# Covering a Germin-like Protein: Change by Change

The surface covered here is a greasy patch of strands on a germin-like protein from flowering plants, edged by proline-rich and polar loops. The binder is a 64-residue minibinder that lays two helices across it. Every structure and every shift in binding below is a model's calculation; none has been observed in an experiment.

Target sequence: MRPLVNSPPPTNFTVTKATMAEFPALNGQSVSYAVLEYPAGSVNPPHTHPRAAELLFLTYGILEVGFLDTTNKLFTRRLQAGDMFVFPKGLVHYQFNCAENDSAIAVSAFGSAAAGTVSVPSTVFATNIDDDVLAKSFKTDVDTIQKLKAGFQPKA
Starting binder sequence: SVALKFLIYLAAAAASFRSEGFSNKERRDFFRKQLKRFIKNPEDPENLKDFAKDFKELIKKKNS

Structure prediction before any mutation:
């Protein structure tokens, strides 16, 4: 019997990846994998995978998932263990563990050895996009944008 | 592929556990262990052998 993996469960949403970056032997293969762990109440925030669709399989717990199409139509589903869901290539999507007291555990397969990930909240608010551009884009004031950006700053 | 067979094993176990009286802790610990092995090397055929062995032992404990 191989040794058991006995690391403690994470306290925040956690992704462990098997892509060509972690496994060069996947180079030239059209597949990669991730294991996703969702503590109670945690979220994988809105994001995209530019180079692949994602097939998510929920192994344990419950999970609310959704994606938006190019007409801004929202498609959602509540998954239970044993359920699968496809996030189309390049579309904004998310997952939320709505359970109060239990984790969720999923595995995803991607149709690319390097699917990429673009996080919507991080790219918008944790980068150097000008406050005025964001204020105009969100139809709000600079003070509101600065408050959102502050939420993405590391604690000193 | 080995990774595809492993994902099929996951699906079968998840369906089986839903209809059985296993505790949340037993199911969570089982899947977490199998997925930690899988993600280290998705194409390792030992992942399939370990999965089958651990699943059989868990079912045996349940029925004893």
């Amino acid at each position: 019997m191989r040794p058991l993996v006995n690391s403690p469960p994470p306290t925040n949403f956690t992704v462990t990846k098997a892509t060509m970056a972690e496994f060069p032997a996947l180079n030239g293969q059209s597949v990669s994998y991730a294991v996703l762990e969702y503590p109670a109440g945690s979220v994988n925030p809105p994001h995209t995978h530019p180079r692949a669709a994602e097939l998510l399989f929920l192994t344990y717990g419950i999970l609310e998932v959704g994606f938006l199409d190019t007409t801004n139509k929202l498609f959602t589903r509540r998954l239970q263990a044993g359920d699968m869901f496809v996030f189309p290539k390049g579309l904004v999507h998310y997952q939320f563990n709505c359970a109060e007291n239990d984790s969720a555990i999923a595995v995803s397969a991607f149709g690319s050895a390097a699917a990429g990930t673009v996080s919507v909240p991080s790219t918008v608010f944790a980068t150097n996009i000008d406050d005025d551009v964001l204020a105009k884009s969100f139809k709000t004031d600079v003070d509101t944008i600065q408050k959102l950006k502050a939420g993405f700053q590391p604690k000193a | 592929s080995v990774a595809l067979k492993f994902l099929i094993y996951l699906a079968a176990a998840a369906a089986s556990f839903r209809s059985e009286g296993f505790s949340n802790k037993e199911r969570r610990d089982f899947f977490r262990k199998q997925l930690k092995r899988f993600i280290k090397n998705p194409e390792d055929p030992e992942n399939l052998k370990d999965f089958a062995k651990d699943f059989k032992e868990l079912i045996k404990k349940k029925n004893s």

At the patch's center lie the target's Tyr33, Val35, Phe57 and Val107. Around them are Thr16 to Ala18, the loop from Ser7 to Pro10, and the polar neighborhood of Tyr60, Gln80 and Asp102. Binder helix 1 brings Leu7, Leu10 and Arg18; helix 2 brings Arg28, Arg32, Leu35 and Ile39. This starting design is the first baseline.

## A14K + N24A + L35F + R37Q

What happens when four helix positions change together? In the baseline, binder Leu35 rests on target Val35 and Val107, and Asn24 hydrogen bonds to Tyr60 through its own backbone. Ala14 and Arg37 make only light contact.

Prediction: this candidate is a much poorer predicted binder, and the baseline stands. The model settles on no trustworthy placement, so new contacts cannot be read and no single change can be blamed.

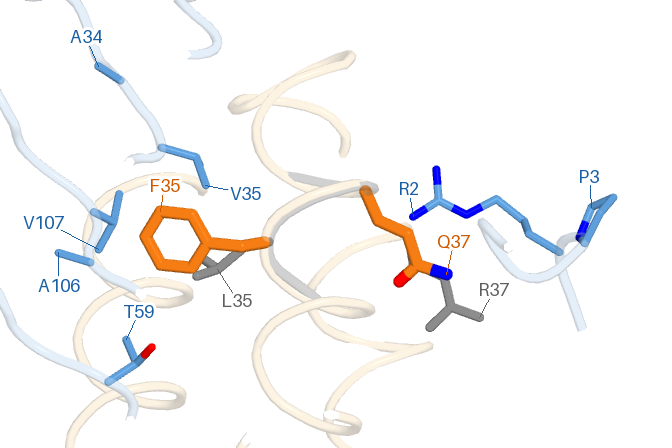
L35F and R37Q laid onto the earlier design's pose, near target Val35 and Val107, with old side chains gray, new ones orange and target residues blue. Throughout, dashed lines are the polar contacts of just the one model drawn; the text goes by what most predictions agree on, which may be fewer bonds.

## I39V

Does a slightly smaller side chain serve at position 39? On helix 2, binder Ile39 nestles among target Thr16, Lys17, Ala18, Tyr33, Ala34 and Val35.

Prediction: binding is weaker, so Ile39 stays. Val39 keeps Thr16, Lys17, Ala18 and Val35 but loses Tyr33 and Ala34. The likely reason is size: valine is one carbon shorter and covers less greasy surface.

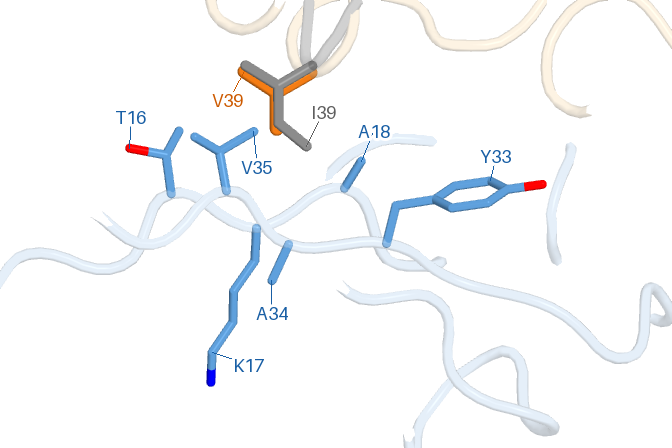
I39V beside target Thr16, Lys17, Ala18, Tyr33, Ala34 and Val35.

## L35A

What if a large greasy residue in mid-helix 2 is cut to a small one? Binder Leu35 touches target Val35 and Val107.

Prediction: the change is advantageous, and the baseline now carries Ala35. Ala35 keeps only target Val35, but binder Leu7 gains Tyr33 and Phe57, and Ala14 gains Thr59, while Leu10 gives up Phe57. Perhaps the smaller side chain relieves crowding and lets helix 1 sit better.

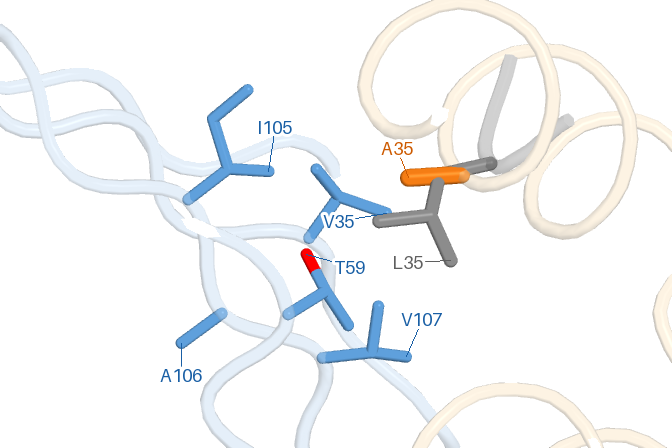
L35A beside target Val35, Ile105 and Val107.

## A3S + A11G + A14Y + R32I

Can helix 1 be altered at three alanines while Arg32 on helix 2 turns greasy? Binder Ala3 touches target Tyr33, Ala11 lightly meets Phe57 and Gly82, and Ala14 lies on Thr59 and Ala81. The side chain of Arg32 hydrogen bonds to the backbone of Ser7 and Pro8, forms a salt bridge with Glu37 and rests on Ile105.

Prediction: the combination is severely damaging, and the baseline is kept. No reliable pose emerges. Isoleucine cannot replace arginine's charge, a plausible part of the loss, but the four changes are not separated.

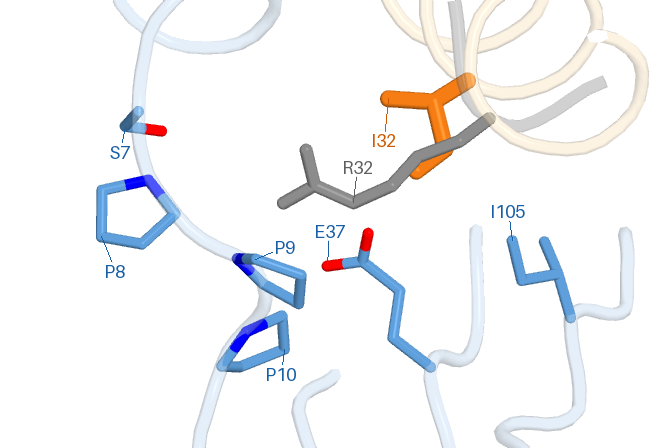
R32I near target Ser7, Pro8, Glu37 and Ile105.

## L7E

How does a negative charge fare at position 7? On helix 1, binder Leu7 sits against target Tyr33, Phe57 and Val107.

Prediction: the candidate is a far poorer predicted binder, and Leu7 remains. Glu7 holds no lasting contact with the target. Ala14 also loses Thr59 and Ala81, and Arg18 its hydrogen bond to Gln80; small gains by Leu10 and Asn41 do not make up for this. A charged side chain probably pays too much to be buried among greasy neighbors.

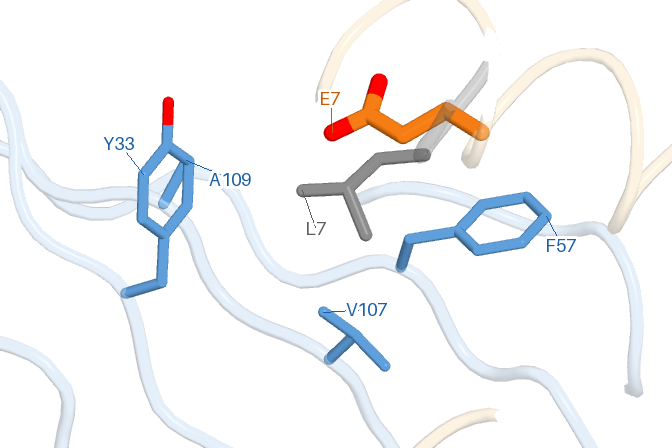
L7E near target Tyr33, Phe57 and Val107.

## A11P + N41Y

What do a proline within helix 1 and a tyrosine in the loop after helix 2 bring? Binder Ala11 touches target Phe57 and Gly82 only lightly, and Asn41 does little more at Phe23.

Prediction: binding is much weaker, and neither change is kept. Yet Pro11 sits more firmly on Phe57 and Gly82, and Tyr41 reaches Arg2. Elsewhere, Pro42 loses Ala18 and Glu43 its hydrogen bond to Tyr33. Proline tends to disrupt helices, which may outweigh the added contact, though Tyr41 could share the blame.

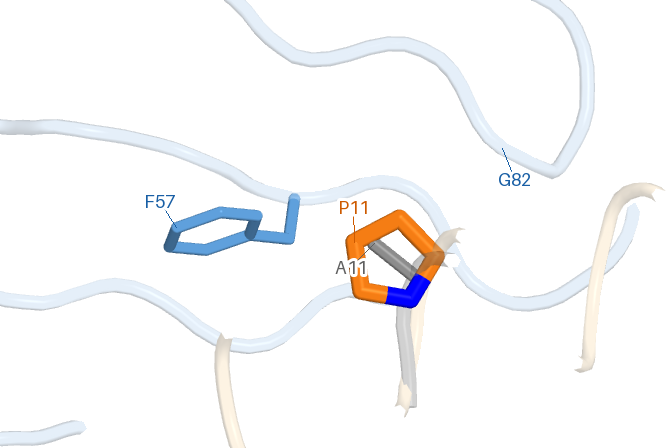
A11P beside target Phe57 and Gly82.

## A11M + K36L

Could longer, greasier side chains help on both helices? Binder Ala11 has its light contact with target Phe57 and Gly82, while Lys36 on helix 2 forms a salt bridge with Glu37.

Prediction: the pair is a better predicted binder, and both changes join the baseline. Met11 covers Phe57, Leu58, Gly82 and Asp83. Leu36 trades the salt bridge for contact with Leu4 and Val5, and Glu43 loses its bond to Tyr33. Added greasy contact is the likely benefit, but the two shares are unknown.

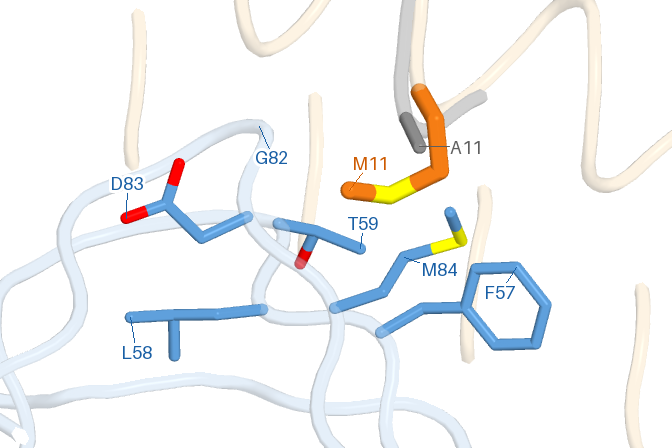
A11M among target Phe57, Leu58, Gly82 and Asp83.

## R18L

Is the positive charge near the end of helix 1 needed? Binder Arg18 lies on target Gln80 and Ala81, and its side chain hydrogen bonds to the backbone of Ala81.

Prediction: the change is highly damaging, so Arg18 stays. Leu18 only grazes the same two residues. Asn24 gains a hydrogen bond to Asp102, but Arg28 loses one to Tyr60 and Lys33 leaves Val5. Leucine's side chain cannot hydrogen bond, which probably matters at this polar edge.

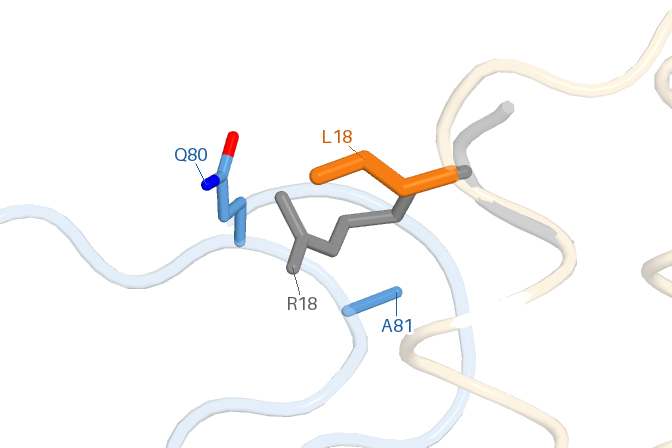
R18L beside target Gln80 and Ala81.

## N24H + R28K + P42F + E43S

What follows from altering both ends of helix 2's stretch of interface? Binder Asn24 bonds to target Tyr60 through its backbone. Arg28 rests on Tyr60, hydrogen bonds to it and forms a salt bridge with Asp102. Pro42 touches Ala18 and Tyr33; Glu43 merely brushes Tyr33.

Prediction: this is a much poorer predicted binder, and the baseline holds. His24 keeps the backbone bond, and Lys28 keeps all but its hydrogen bond to Tyr60. Phe42 even adds Phe23 and Leu26, while Ser43 makes no stable contact. These modest shifts do not explain so large a drop.

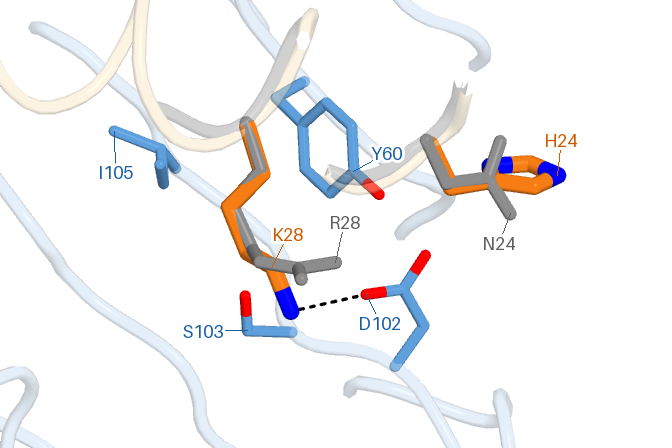
R28K and N24H near target Tyr60 and Asp102.

## F31L

Does position 31 need an aromatic ring? On helix 2, binder Phe31 lies against target Thr59.

Prediction: the change is tolerated, with binding essentially unchanged, and the baseline keeps Phe31. Leu31 touches Thr59 and Tyr60, while Met11 loses Asp83, Arg28 its hydrogen bond to Tyr60 and Lys33 its contact with Val5. Greasy character seems to suffice here, ring or no ring.

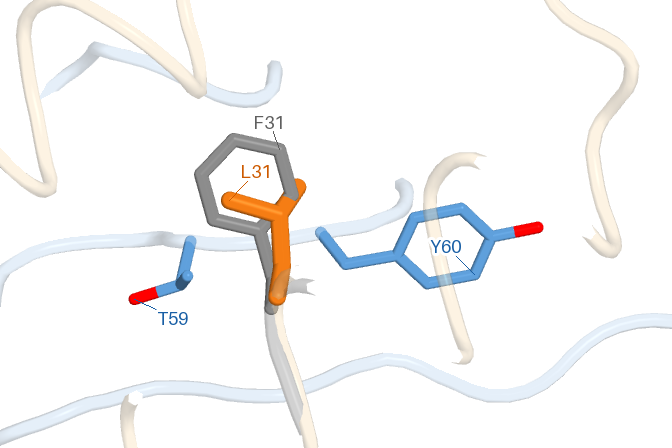
F31L beside target Thr59 and Tyr60.

## L10F + A15I

Would more bulk on helix 1 fill space usefully? Binder Leu10 touches target Thr59, and Ala15 skims Ala81 and Gly82.

Prediction: the pair is strongly damaging and is not adopted. Phe10 adds Val107 to Thr59, and Ile15 sits firmly on Gly82; only Arg28's hydrogen bond to Tyr60 disappears. The contacts do not account for the result, although crowding by the larger side chains is possible.

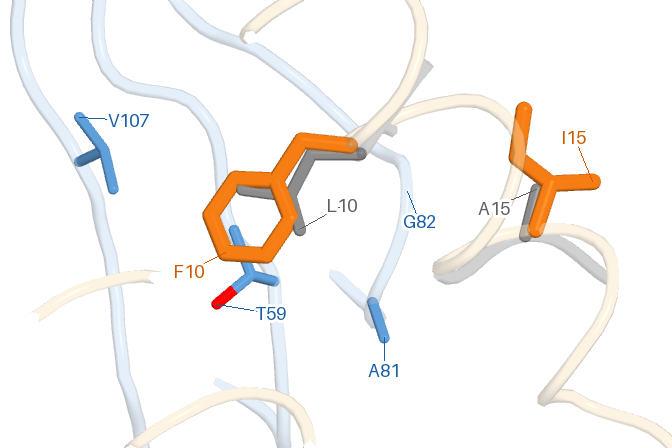
L10F and A15I near target Thr59, Gly82 and Val107.

## A14N + F31H

What if two positions near Thr59 become more polar? Binder Ala14, on helix 1, touches target Thr59 and Ala81; Phe31, on helix 2, touches Thr59.

Prediction: binding is much weaker, and the baseline is unchanged. Asn14 and His31 make only faint contact, and Met11 loses Leu58, Gly82 and Asp83. Polar side chains may fit this region poorly, but the pair leaves the culprit open.

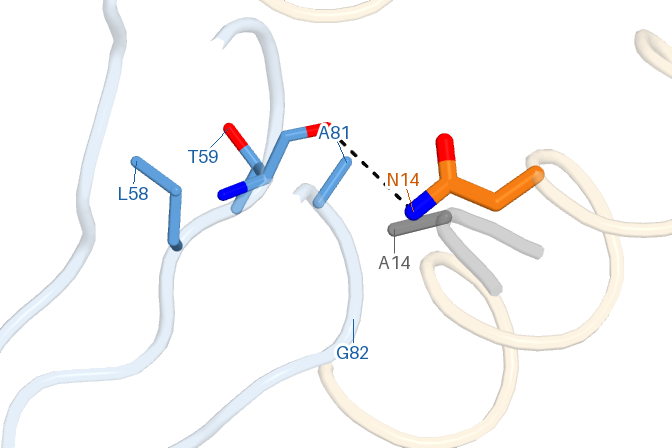
A14N near target Thr59, Ala81 and Gly82.

## A14E + R27Q + L36Y + I39M

How do four substitutions spread over both helices behave? Binder Ala14 touches target Thr59 and Ala81, Arg27 lies on Tyr60, and Leu36 covers Leu4 and Val5. Ile39 holds its place among Thr16, Lys17, Ala18, Tyr33, Ala34 and Val35.

Prediction: a far poorer predicted binder results, and nothing is carried forward. The model cannot place it with confidence, so the cause cannot be assigned.

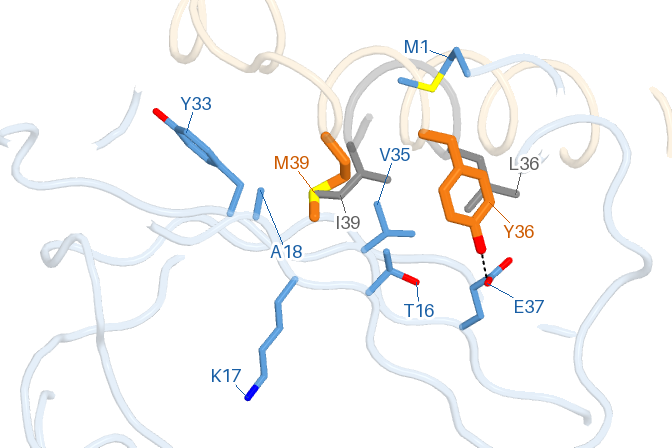
I39M and L36Y near target Thr16, Ala18, Tyr33 and Val35.

## A15K + F17L + K40E + S64Q

Can changes at the margins matter? Binder Ala15 skims target Ala81 and Gly82, and Lys40, late in helix 2, lightly meets Met1, Leu4 and Phe23. Phe17 and Ser64 make no stable contact.

Prediction: the group is advantageous, and all four changes enter the baseline. Glu40 now rests on Pro3 and Leu4, and its side chain hydrogen bonds to the backbone of Leu4. Lys15 still only skims, and Leu17 and Gln64 remain without contact. Glu40's new contacts are a plausible source of the gain, but no candidate isolates it.

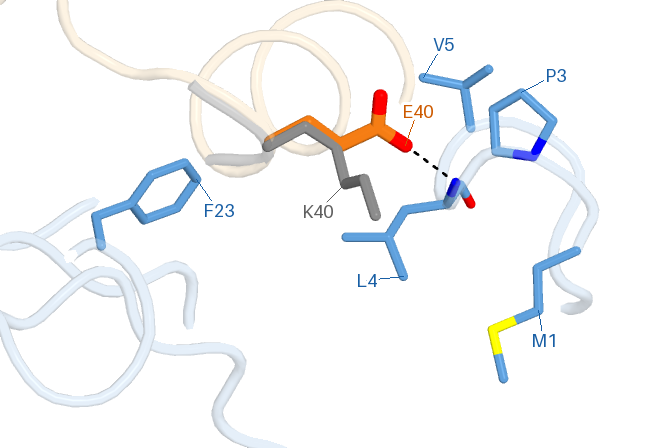
K40E near target Pro3, Leu4 and Val5.

## K15E + R32H

What if the new Lys15 turns negative and Arg32 becomes histidine? Lys15 skims target Ala81 and Gly82. Arg32's side chain hydrogen bonds to Ser7 and to the backbone of Ser7 and Pro8, forms a salt bridge with Glu37 and rests on Pro9 and Ile105.

Prediction: the pair is severely damaging, and the baseline stays. Glu15 skims as before. His32 keeps Ile105 and a hydrogen bond to Glu37 but loses the Ser7 to Pro9 loop. New contacts from Asn24, Phe31 and Glu40 do not compensate. Histidine is shorter than arginine, a likely handicap.

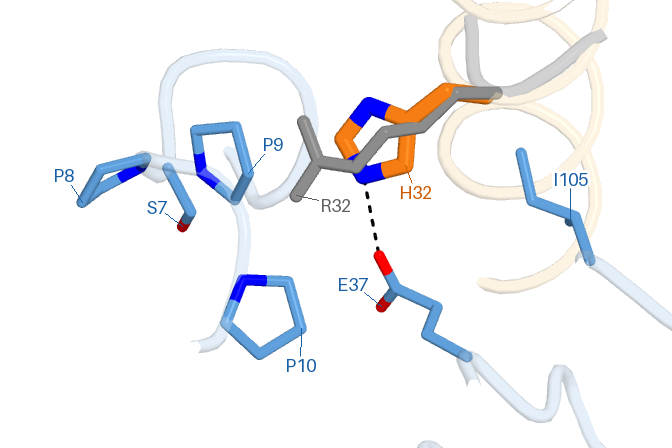
R32H near target Ser7, Pro8, Glu37 and Ile105.

## R28H + R32V

Can helix 2 give up two arginines? Binder Arg28 rests on target Tyr60, hydrogen bonds to it and pairs with Asp102; Arg32 has the loop, Glu37 and Ile105 contacts just described.

Prediction: binding is much weaker, and both arginines remain. His28 touches Tyr60 and Ile105 and hydrogen bonds to Ser103, while Val32 keeps only Ile105. Both salt bridges are gone, a probable cost of losing arginine's charge, though the shares are not separable.

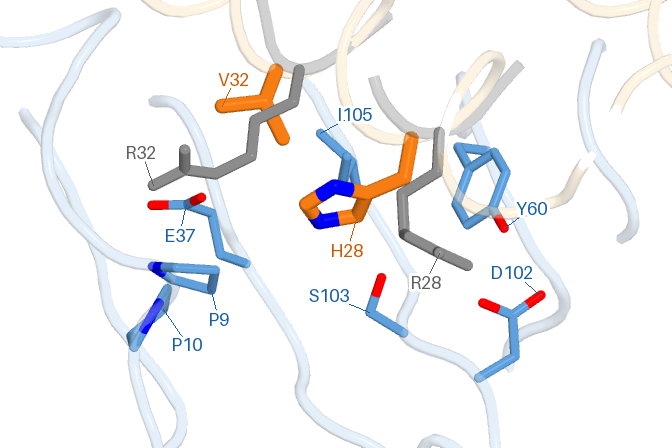
R32V and R28H near target Glu37, Tyr60, Asp102 and Ile105.

## L7Y + M11Q + R37F + I39Y

Do rings and an amide suit the core? Binder Leu7 touches target Tyr33, Phe57 and Val107; Met11 covers Phe57, Leu58, Gly82 and Asp83. Arg37 grazes Val5, and Ile39 fills its usual site from Thr16 to Ala18 and Tyr33 to Val35.

Prediction: the candidate is a far poorer predicted binder and is set aside. No dependable pose is found, leaving the cause unresolved.

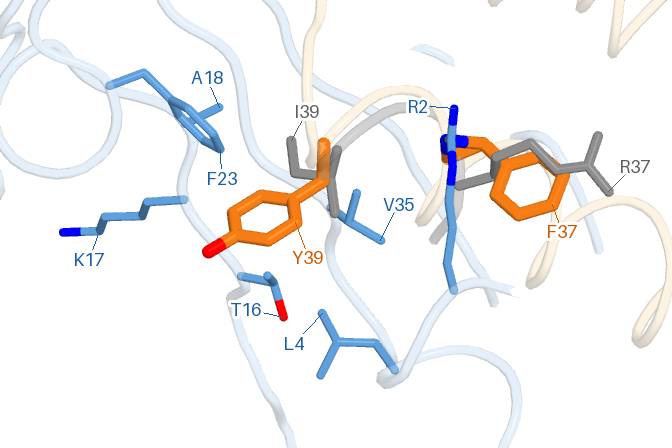
I39Y and R37F near target Leu4, Thr16, Ala18 and Val35.

## S1L + L10E + R18W + R28K

What does this mix of greasy, charged and aromatic changes do? Binder Ser1 brushes target Tyr33, and Leu10 touches Thr59. Arg18 lies on Gln80 and hydrogen bonds to the backbone of Ala81; Arg28 holds Tyr60 and Asp102.

Prediction: the set is highly damaging, and the baseline is final. Leu1 still only brushes the target, Glu10 keeps Thr59, and Lys28 loses just the hydrogen bond to Tyr60. Trp18 has no stable contact. Losing Arg18's polar contacts is a likely contributor, but not an isolated one.

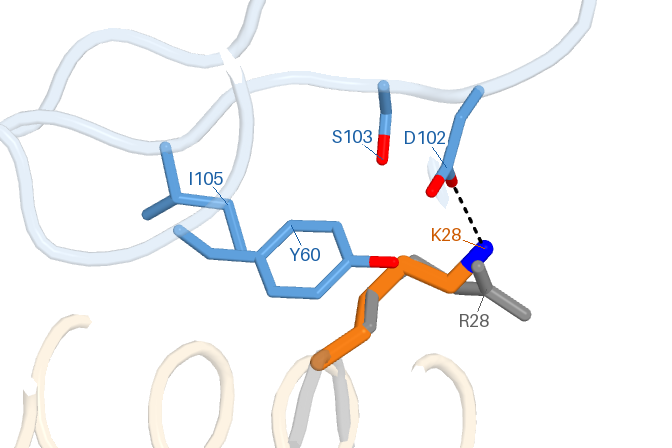
R28K near target Tyr60, Asp102 and Ser103.

## The final design

The overall best carries L35A, A11M, K36L, A15K, F17L, K40E and S64Q, and is a much stronger predicted binder than the starting design.

Final binder sequence: SVALKFLIYLMAAAKSLRSEGFSNKERRDFFRKQALRFIENPEDPENLKDFAKDFKELIKKKNQ

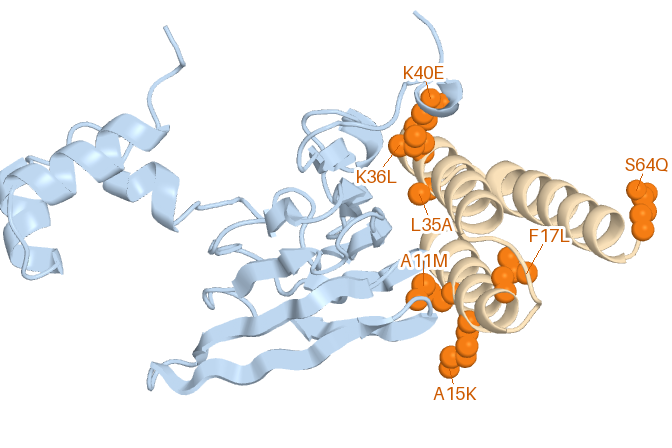
The whole final complex, target pale blue and binder pale orange, with side chains that differ from the start as orange spheres.

## What this target wants from a binder

The predictions favor a greasy center with charged anchors around it. Leu7 and Ile39 carry the center: glutamate at 7 is badly damaging on its own, and even valine at 39 costs something. Position 35 favors small alanine over leucine. Position 31 accepts phenylalanine or leucine; histidine appears only in a failed pair.

Methionine at 11 and leucine at 36 improve the design together, so their separate worth is unknown. Glutamate at 40 looks useful beside Leu4, with the same caution. Alanine at 14 outlasts lysine, tyrosine, asparagine and glutamate, though each arrives with other changes.

At the rim, Arg18 is the best-supported anchor, since leucine alone there is very costly. Arg32 probably matters too: isoleucine, histidine and valine all fail, but always in company. Arg28 is less certain, because its replacements also come in groups and its hydrogen bond to Tyr60 can vanish without harm, as F31L shows.

What to avoid is charge in the greasy center, loss of arginine at the polar rim, and trust in contact alone: several candidates gain contacts and still fare much worse.